Target sequence, a DUF4138 domain-containing protein from Pedobacter: MRTLKLIAIGFLWSIKVLYANDSLKVDHLIQKIANTHLSQIQSDANGKVNGQLSKVLIVGDSLFFKLQIANRSNLNYQIDFIRFYVRDLKTSKRTVTQEQELYPIVSSVNQNNALKAGASLNEVFVLKQFPISKTSALFIEVYEKSGSRHLYLKVKQKHILKAKAISSIFNQK

Starting binder sequence, a nanobody (VHH) of 114 residues: QVQLVESGGGLVQVGGSLRLSCVVSGSISDLYNIGWYRQAPGKRREMVADITFSDKTKYAGSVKGRFTISRDNAKKTSYLQMNNVKPEDTGVYYCRLINFGRYWGQGTQVTVSS

Here is the predicted structure of the unmutated complex.
């Protein structure tokens, strides 16, 4: 009886440690990617606010998206929210356009802070692999709080299929 | 679809304590960030506390040291422990996913009586 209870207690403790390690690993990867230079694959600009999306990275079944937002205007810029969704690009009148909204992981809670004039930030978003075809795209939309300087970024299937393994960037030795 | 449901509000005396809960359900990763907000009548909705999936927290100055945000990932639940409540803590309390979705639940009313 006592030996079985000790084994069960140890097993439950091990499970809790594994879950904590997974979240710390994701947070660590997010921070490393945020500080890593990556080539740009998409961009948009509105009212001297620029958005740049970097080469997509992959670890296992997780995709990492780095978005840099630069405020080159003389006004503060505050993000209200960001949408991620997949939409069919075909717009024929016989086709019902469906949007699959996605909810990525981020470690930053910067949405309540203004991005001051001349400042920039890097945000890293994590999504599990998701269905996307040649005839659909992932849309990333950044909305300004109390303003209209929204950014629209379109990611095609090819950008995701060409995702670069994180090991090839950090473990090049 | 993602849903957030707040609960635990009610009447509390000045100086008392109350614990709010936010249950997250739907098609979402087990790793998410939660914010608690509040709105007094005639005022803007204001941030109260945030917690990231890695348990990093941030508090509004008006609640720091009195309120504690926490989460239980297995239950997909965030908690807001409100201690030493003041009349200015009266309002409707909401939770949301940080950085995503404009979705606000119906909220839970907290009323601090003297």
């Amino acid at each position: 009886m006592r030996t079985l209870k000790l084994i069960a207690i140890g097993f439950l403790w091990s499970i809790k440690v594994l879950y904590a390690n997974d979240s710390l690993k994701v947070d660590h990867l997010i921070q490393k990617i945020a500080n890593t230079h990556l080539s740009q694959i998409q961009s948009d600009a509105n009212g001297k606010v620029n958005g740049q999306l970097s080469k997509v990275l992959i670890v296992g079944d997780s995709l990492f998206f780095k978005l840099q937002i630069a405020n080159r205007s003389n006004l503060n810029y505050q993000i209200d929210f960001i949408r991620f969704y997949v939409r069919d690009l075909k717009t024929s009148k016989r086709t019902v356009t469906q949007e699959q909204e996605l909810y990525p992981i981020v470690s930053s809670v910067n949405q309540n802070n203004a991005l001051k004039a001349g400042a920039s930030l890097n945000e890293v978003f994590v999504l599990k692999q998701f269905p996307i075809s040649k005839t659909s795209a992932l849309f990333i939309e950044v909305y300004e709080k109390s303003g209209s300087r929204h950014l629209y970024l379109k990611v095609k299937q090819k950008h995701i299929l060409k995702a670069k393994a994180i090991s090839s960037i950090f473990n090049q030795k | 679809q993602v849903q957030l449901v707040e609960s635990g509000g009610g009447l509390v005396q000045v100086g008392g304590s109350l614990r709010l809960s936010c249950v997250v359900s739907g098609s979402i990763s087990d790793l998410y960030n939660i914010g608690w907000y509040r709105q007094a009548p005639g005022k803007r909705r204001e941030m109260v506390a945030d917690i990231t999936f890695s348990d990093k927290t941030k508090y509004a100055g008006s609640v720091k040291g009195r309120f504690t945000i926490s989460r239980d990932n297995a239950k997909k639940t965030s908690y807001l422990q409100m201690n030493n409540v003041k009349p200015e803590d009266t309002g409707v309390y909401y939770c949301r996913l940080i950085n995503f979705g404009r979705y606000w639940g119906q909220g839970t009313q907290v009323t601090v009586s003297s």

The site joins a helical patch of the target, around Ser23 and Asp27, to strands and loops that include Phe81, Ile82 and the stretch from Glu101 to Asn113. At the start, the nanobody's CDR2 loop meets the helical patch, CDR1 lies along target Tyr103, Ile105 and Val106, and CDR3 reaches the hydrophobic residues around target Ile82. Numbering is sequential along each chain and follows no antibody scheme.

All structures and binding effects here are computed, and none has been checked by experiment. Each step makes one or more substitutions in the parent sequence, meaning the best design up to that point.

What happens with arginine in place of Ser54?

This CDR2 substitution is predicted to diminish binding sharply, and the parent sequence stays as it is. Ser54 rests against target Asp27 and hydrogen bonds to it, while the arginine variant has no reliable modeled position on the target. Arginine might seem a natural partner for aspartate, but binder Lys56 already forms a salt bridge with it, and a second long, positive side chain may crowd that arrangement.

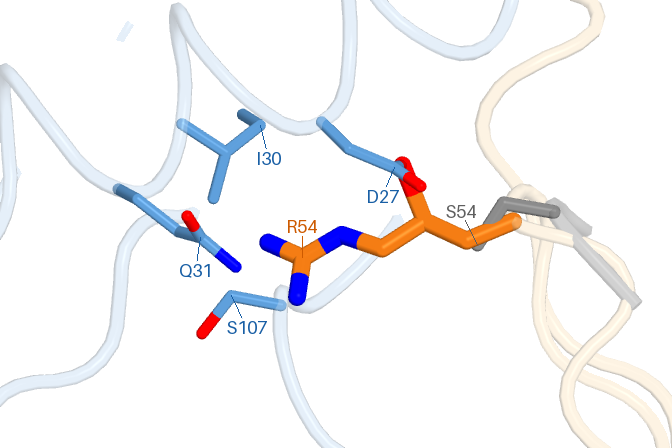
Arginine (orange) in place of Ser54 (gray), with target Asp27, Ile30, Gln31 and Ser107 in blue. Here and below, any dashes link polar atoms that lie close in one sampled model; a bond that most other predictions lack is treated as absent in the text.

What about glycine in place of both Ser29 and Asp55, with glutamine in place of Asn99?

Together they are predicted to diminish binding greatly, and none is kept. In the parent sequence, Ser29 in CDR1 grazes target Ile105, Asp55 in CDR2 has no lasting contact, and Asn99 in CDR3 shares a backbone hydrogen bond with target Ile82. The variant cannot be placed with confidence. The glycines may loosen their loops, but no single substitution can be blamed.

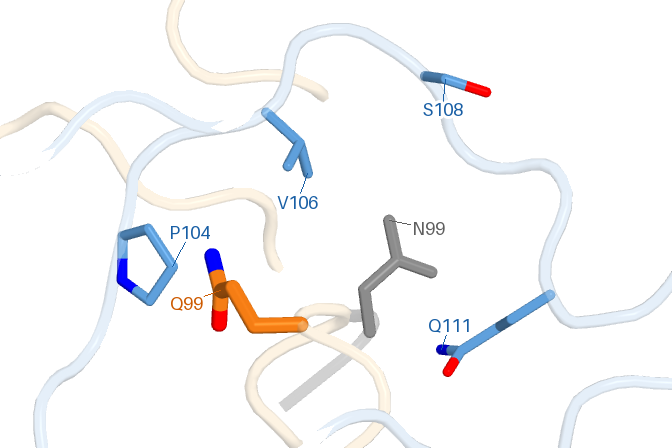
Glutamine in place of Asn99, overlaid on the parent's pose, with target Pro104, Val106, Ser108 and Gln111.

How does tryptophan fare in place of Asn33?

It is predicted to diminish binding severely, so asparagine stays. This CDR1 residue hydrogen bonds to the backbone of target Val106, and with tryptophan no dependable complex emerges. A small amide can approach a strand closely, where a bulky indole probably cannot fit.

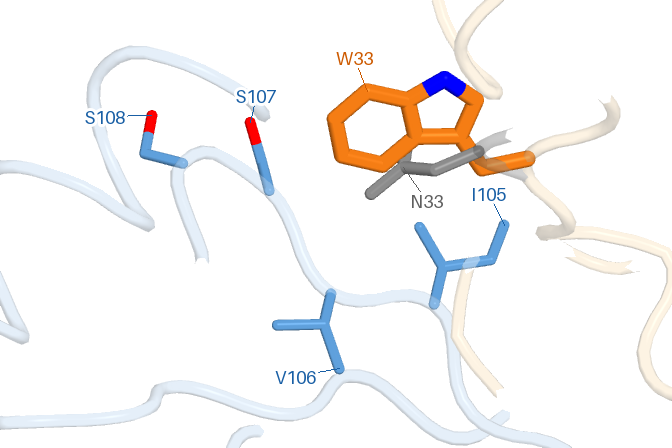
Tryptophan in place of Asn33, with target Ile105, Val106, Ser107 and Ser108.

What does serine do in place of Phe100?

The substitution is predicted to diminish binding and is dropped. Phe100 in CDR3 nestles among target Ile82, Phe84, Pro104, Val106 and Phe125, whereas the serine variant's placement is uncertain. A short polar side chain presumably cannot cover this hydrophobic patch as the ring does.

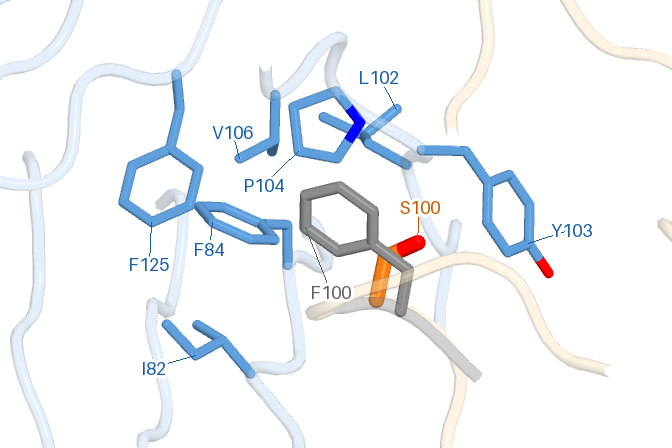
Serine in place of Phe100, with target residues including Ile82, Phe84, Pro104, Val106 and Phe125.

What follows from proline in place of Thr57, asparagine in place of Lys58 and glutamine in place of Asn99?

This set is predicted to diminish binding greatly, leaving the parent sequence unchanged. In CDR2, Thr57 has no regular target partner and Lys58 only brushes target Val109 and Asn113, while Asn99 in CDR3 makes its backbone bond to target Ile82. The variant finds no convincing position. Proline could distort CDR2, and glutamine at 99 has now appeared in two unfavorable sets, but neither is tested alone.

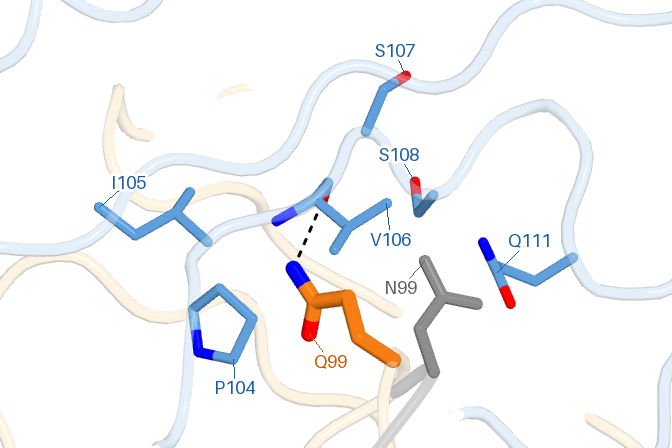
Glutamine in place of Asn99, with target Pro104 through Ser108 and Gln111.

What does glycine in place of Asp55 do by itself?

Alone, it is predicted to diminish binding, and it is not kept. Asp55 has no persistent contact with the target, yet without it the complex cannot be modeled reliably. The effect may be indirect: a flexible glycine could unsettle binder Ser54 and Lys56, which both engage target Asp27.

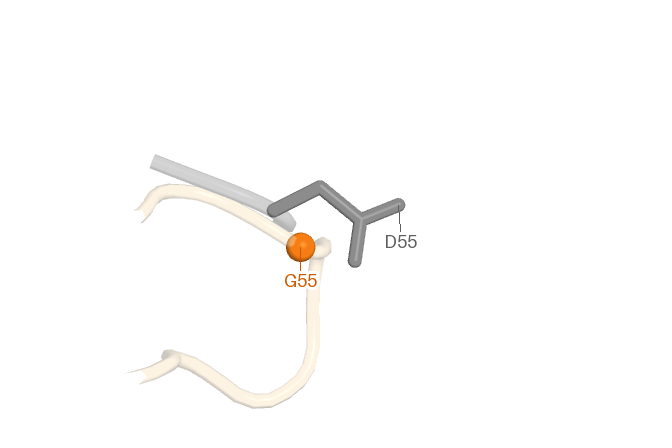
Glycine in place of Asp55, with no target residue near enough to show.

And phenylalanine in place of Tyr32?

This CDR1 substitution is predicted to boost binding strongly, and it enters the parent sequence. Neither ring makes steady contact with the target, so the contacts do not explain the gain. Removing the hydroxyl might help the loop settle around its neighbors Leu31 and Asn33, which do reach the target.

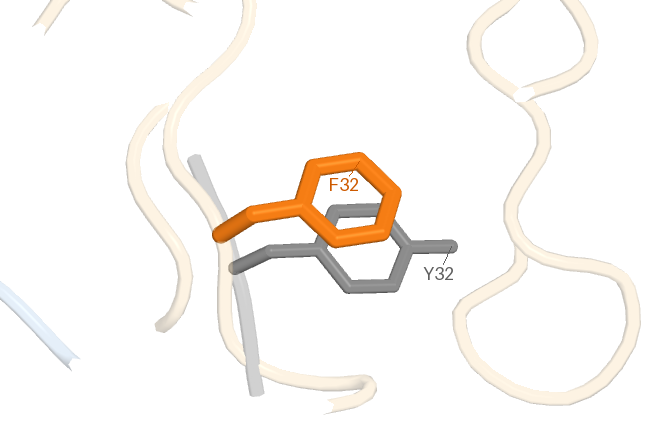
Phenylalanine in place of Tyr32, with no target residue within drawing range.

How does the binder respond to leucine in place of Ile51?

Leucine is predicted to diminish binding, so isoleucine remains. Neither residue holds a contact with the target from this CDR2 position. They differ only in where the side chain branches, which suggests an effect on the nanobody's own packing beneath the loop.

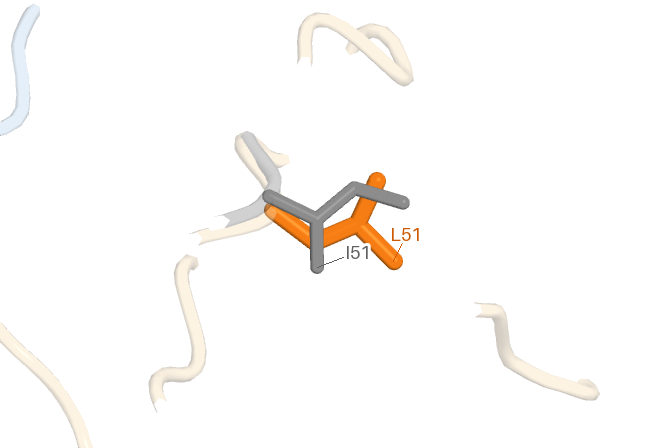
Leucine in place of Ile51, with no target residue close enough to appear.

What about leucine in place of Ile28?

This step is predicted to diminish binding and is set aside. Both versions of the CDR1 residue lie against target Tyr103, so no lost partner accounts for the result. Isoleucine's shape may simply suit the ring, or its own loop, better.

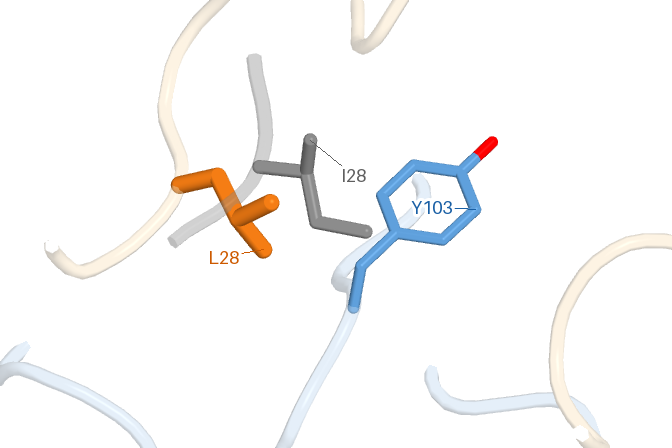
Leucine in place of Ile28, beside target Tyr103.

What comes of lysine in place of Asn99?

Lysine is predicted to boost binding and joins Phe32 in the parent sequence. It keeps asparagine's backbone bond to target Ile82 and its contact with Val106, and adds a hydrogen bond to target Asn113 and a salt bridge with Glu123. Its length and positive charge probably let it use an acidic partner that asparagine cannot. Elsewhere, binder Ser29 settles against target Ile105, while packing is lost between binder Phe53 and target Ile30, binder Ser54 and target Asp27, and the Tyr103 residues of the two chains.

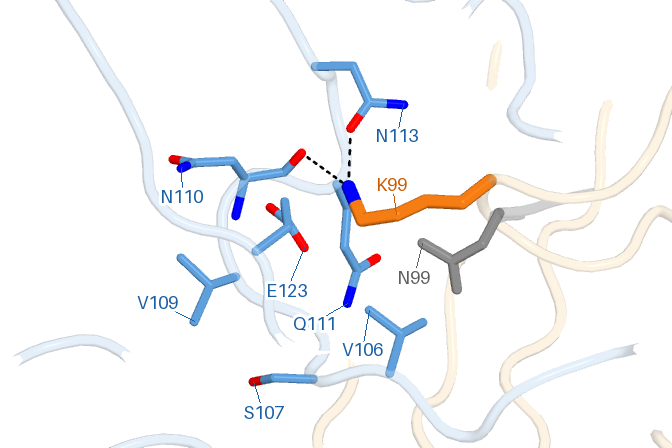
Lysine in place of Asn99, with target residues including Val106, Asn113 and Glu123.

What is the effect of alanine in place of Ile98?

It is predicted to diminish binding sharply and is not carried forward. Ile98 in CDR3 leans on target Gln111, whereas alanine only skims Pro104. Binder Lys99 loses its backbone bond to target Ile82, Phe100 leaves target Phe84, and Ser29 leaves target Ile105. In exchange, binder Phe53 and Ser54 recover their packing on the helical patch, and Arg96 bonds to the backbone of target Asp80. Shrinking this residue, with the rest of this parent sequence unchanged, seems to rearrange CDR3 unfavorably.

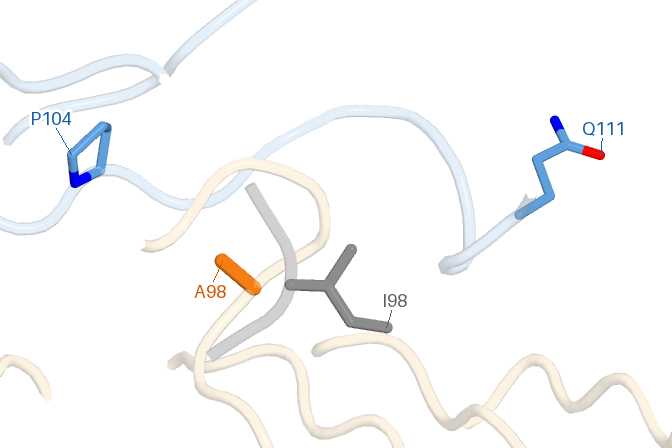
Alanine in place of Ile98, with target Pro104 and Gln111.

How does serine fare in place of Arg102?

This substitution is predicted to diminish binding greatly, and the parent sequence stands. Arg102 in CDR3 lies against target Phe81 and Arg83, bringing two positive charges close together. Serine would remove that repulsion, yet the variant has no well-defined binding position. In this version of the loop, arginine's packing may be worth more than its charge costs.

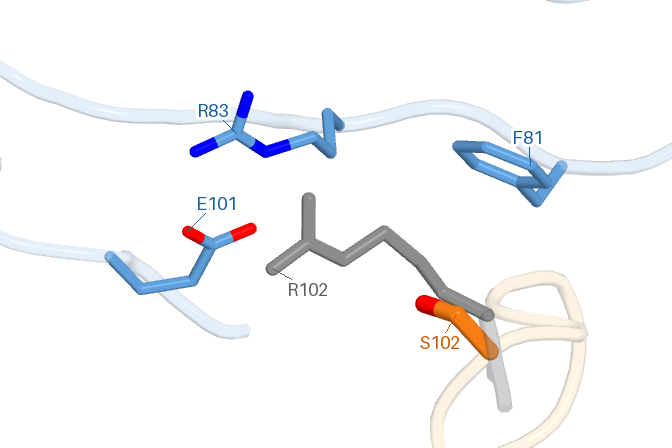
Serine in place of Arg102, with target Phe81, Arg83 and Glu101.

What happens with serine in place of Asp30, glycine in place of Ile98 and serine in place of Arg102?

The combination is predicted to boost binding, and all three enter the parent sequence. Asp30 in CDR1 grazes target Tyr19 and Ile98 rests on target Gln111, while their replacements have no stable contacts. Ser102 keeps the contact with target Phe81 without setting a positive charge beside Arg83. Elsewhere, binder Asn33 gains packing against target Ile105, and binder Tyr37 and Asp50 gain hydrogen bonds to target Asn110. Binder Ser29 parts from target Ile105, Asn73 parts from target Tyr19, and Lys99 loses its backbone bond to target Ile82.

Serine at 102 and a small residue at 98 were each unfavorable alone, so the substitutions appear to depend on one another, perhaps by letting CDR3 sit differently. None can be given the credit individually.

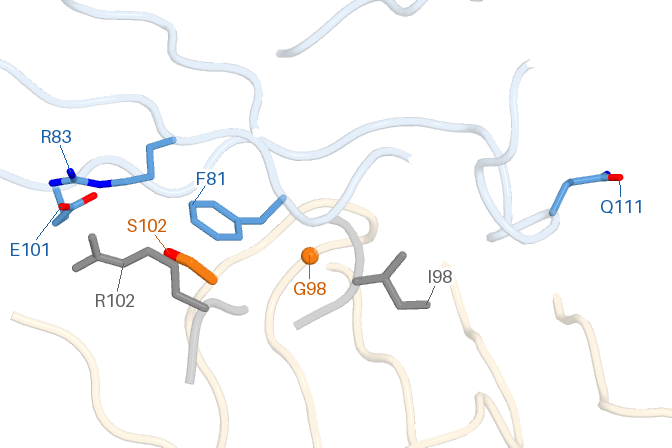
Serine in place of Arg102 and glycine in place of Ile98, with target Phe81, Arg83, Glu101 and Gln111.

What does tyrosine do in place of Gly101?

Tyrosine is predicted to diminish binding severely and is discarded. Gly101 in CDR3 hardly reaches target Phe81, while the new ring meets target Tyr103 and Pro104 and hydrogen bonds to the latter's backbone. However, the binder shifts. Its Ser29, Ser54 and Lys99 gain contacts with target Ile105, Asp27 and Gln111 respectively, but Asn33 comes off target Ile105, and Tyr37 and Asp50 lose their bonds to target Asn110. The added bulk seems to win local contacts at the expense of the overall fit.

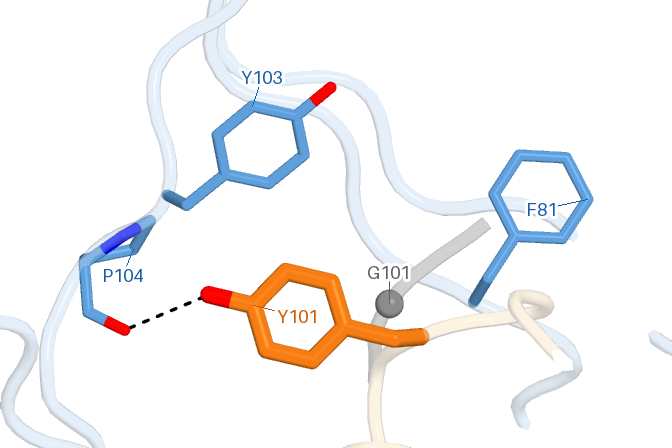
Tyrosine in place of Gly101, with target Phe81, Tyr103 and Pro104.

How does glycine in place of Asp55 behave in the current parent sequence?

Here it is predicted to diminish binding greatly, so aspartate stays. Neither residue has a lasting target contact, which leaves no direct explanation. An unfavorable result in two backgrounds supports the inference that Asp55 helps maintain the shape of CDR2.

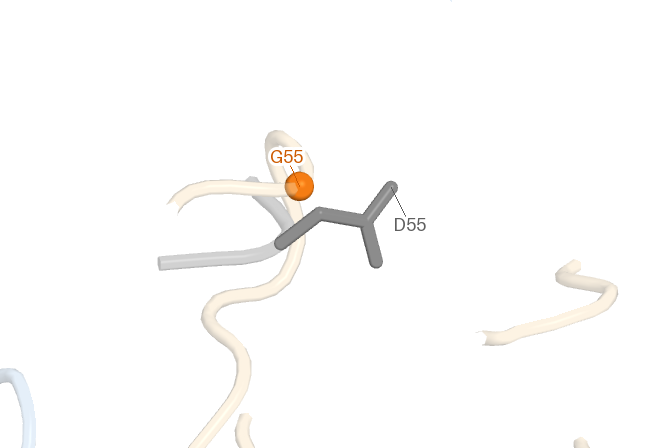
Glycine in place of Asp55, with no target residue near enough to draw.

And valine in place of Ser27?

This CDR1 substitution is predicted to diminish binding sharply and is not adopted. Ser27 makes only glancing contact with target Tyr103, and the valine variant cannot be positioned reliably. So light a contact explains little, though a branched, nonpolar side chain may disturb the loop's conformation.

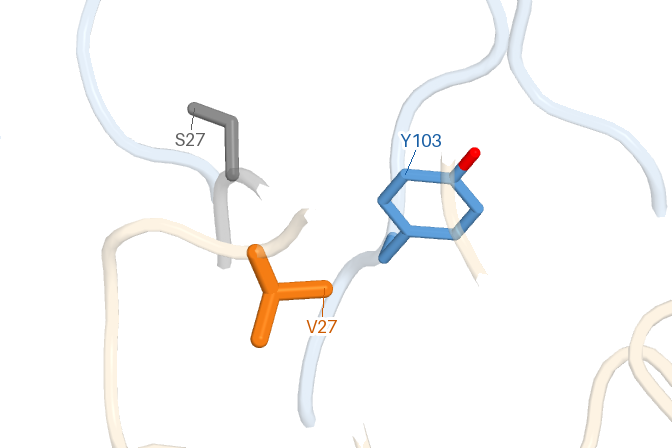
Valine in place of Ser27, overlaid on the parent's pose, with target Tyr103.

What is the effect of leucine in place of Gly101?

Leucine is predicted to diminish binding strongly, and glycine is retained. The faint contact with target Phe81 gives way to packing against Pro104, and binder Ser29 and Ser54 gain contacts with target Ile105 and Asp27. Meanwhile, binder Asn33 loses its packing on target Ile105, Tyr37 its bond to target Asn110, and Phe53 its contact with target Val106. Since aromatic and aliphatic replacements both disturb distant contacts, this position probably needs glycine's small size or backbone freedom.

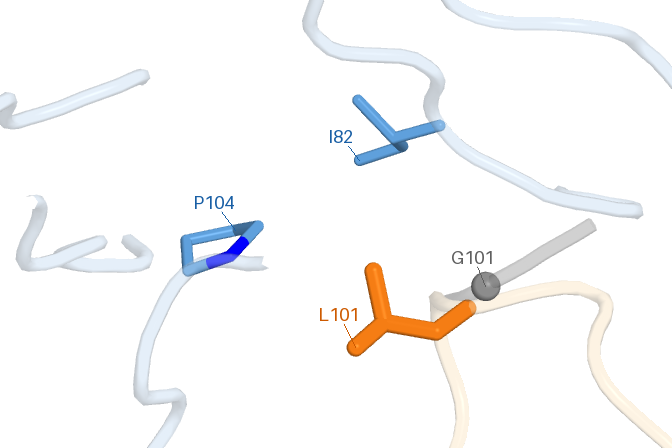
Leucine in place of Gly101, with target Ile82 and Pro104.

What comes of glycine in place of both Ser29 and Asp55, with asparagine in place of Lys58?

These substitutions are predicted to diminish binding greatly, and none is kept. Position 29 loses a light touch on target Lys128, and position 55 remains without a partner. Lys58 lies against target Val109, whereas asparagine merely brushes Asn110. Binder Ser54 gains contact with target Ser23, but Asn33, Tyr37 and Phe53 lose contacts with target Ile105, Asn110 and Val106 respectively. Glycine at 55 is very unfavorable alone in this parent sequence and could account for the result, leaving the roles of the other two unresolved.

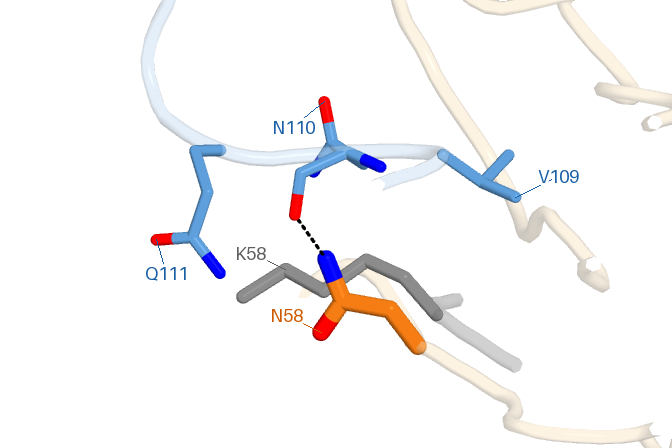
Asparagine in place of Lys58, with target Val109, Asn110 and Gln111.

The best design overall carries Ser30, Phe32, Gly98, Lys99 and Ser102. Its interface is modeled with confidence, and together these substitutions are predicted to boost binding greatly over the start.

Its sequence is: QVQLVESGGGLVQVGGSLRLSCVVSGSISSLFNIGWYRQAPGKRREMVADITFSDKTKYAGSVKGRFTISRDNAKKTSYLQMNNVKPEDTGVYYCRLGKFGSYWGQGTQVTVSS

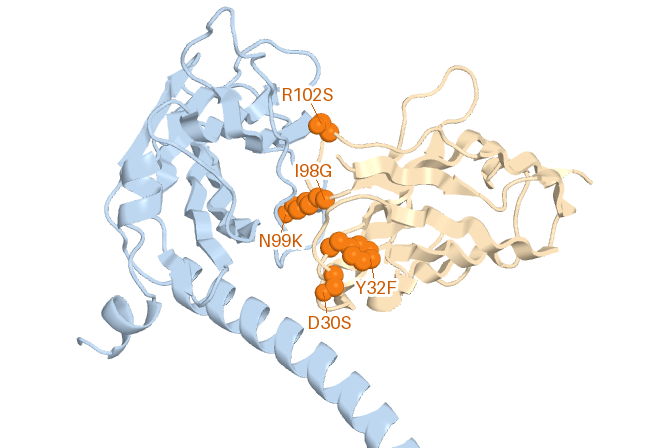
The whole final complex, with the target in pale blue, the binder in pale orange and the side chains that differ from the start as orange spheres.

What, then, does this target want from a binder?

The predictions favor two aromatic anchors. Binder Phe53 spans the helical patch and target Ile105 to Ser107, while Phe100 sits among target Ile79, Ile82, Leu121 and Phe125 and makes a backbone bond to Ile82. Lysines at binder positions 56 and 99 pair with target Asp27 and Glu123. Compact polar residues suit position 33, by the backbone of target Val106, and position 54, by target Asp27. Binder Tyr37 and Asp50 hydrogen bond to target Asn110, and the nonpolar Val2 and Leu97 rest against target Tyr103.

Around these contacts, the models prefer phenylalanine at 32, isoleucine at 28 and 51, serine at 27 and aspartate at 55, with Ser30, Gly98 and Ser102 supported only as a set. They argue against tryptophan at 33, arginine at 54, serine at 100, bulky residues at 101, and glycine at 55, even though that position makes no steady contact with the target.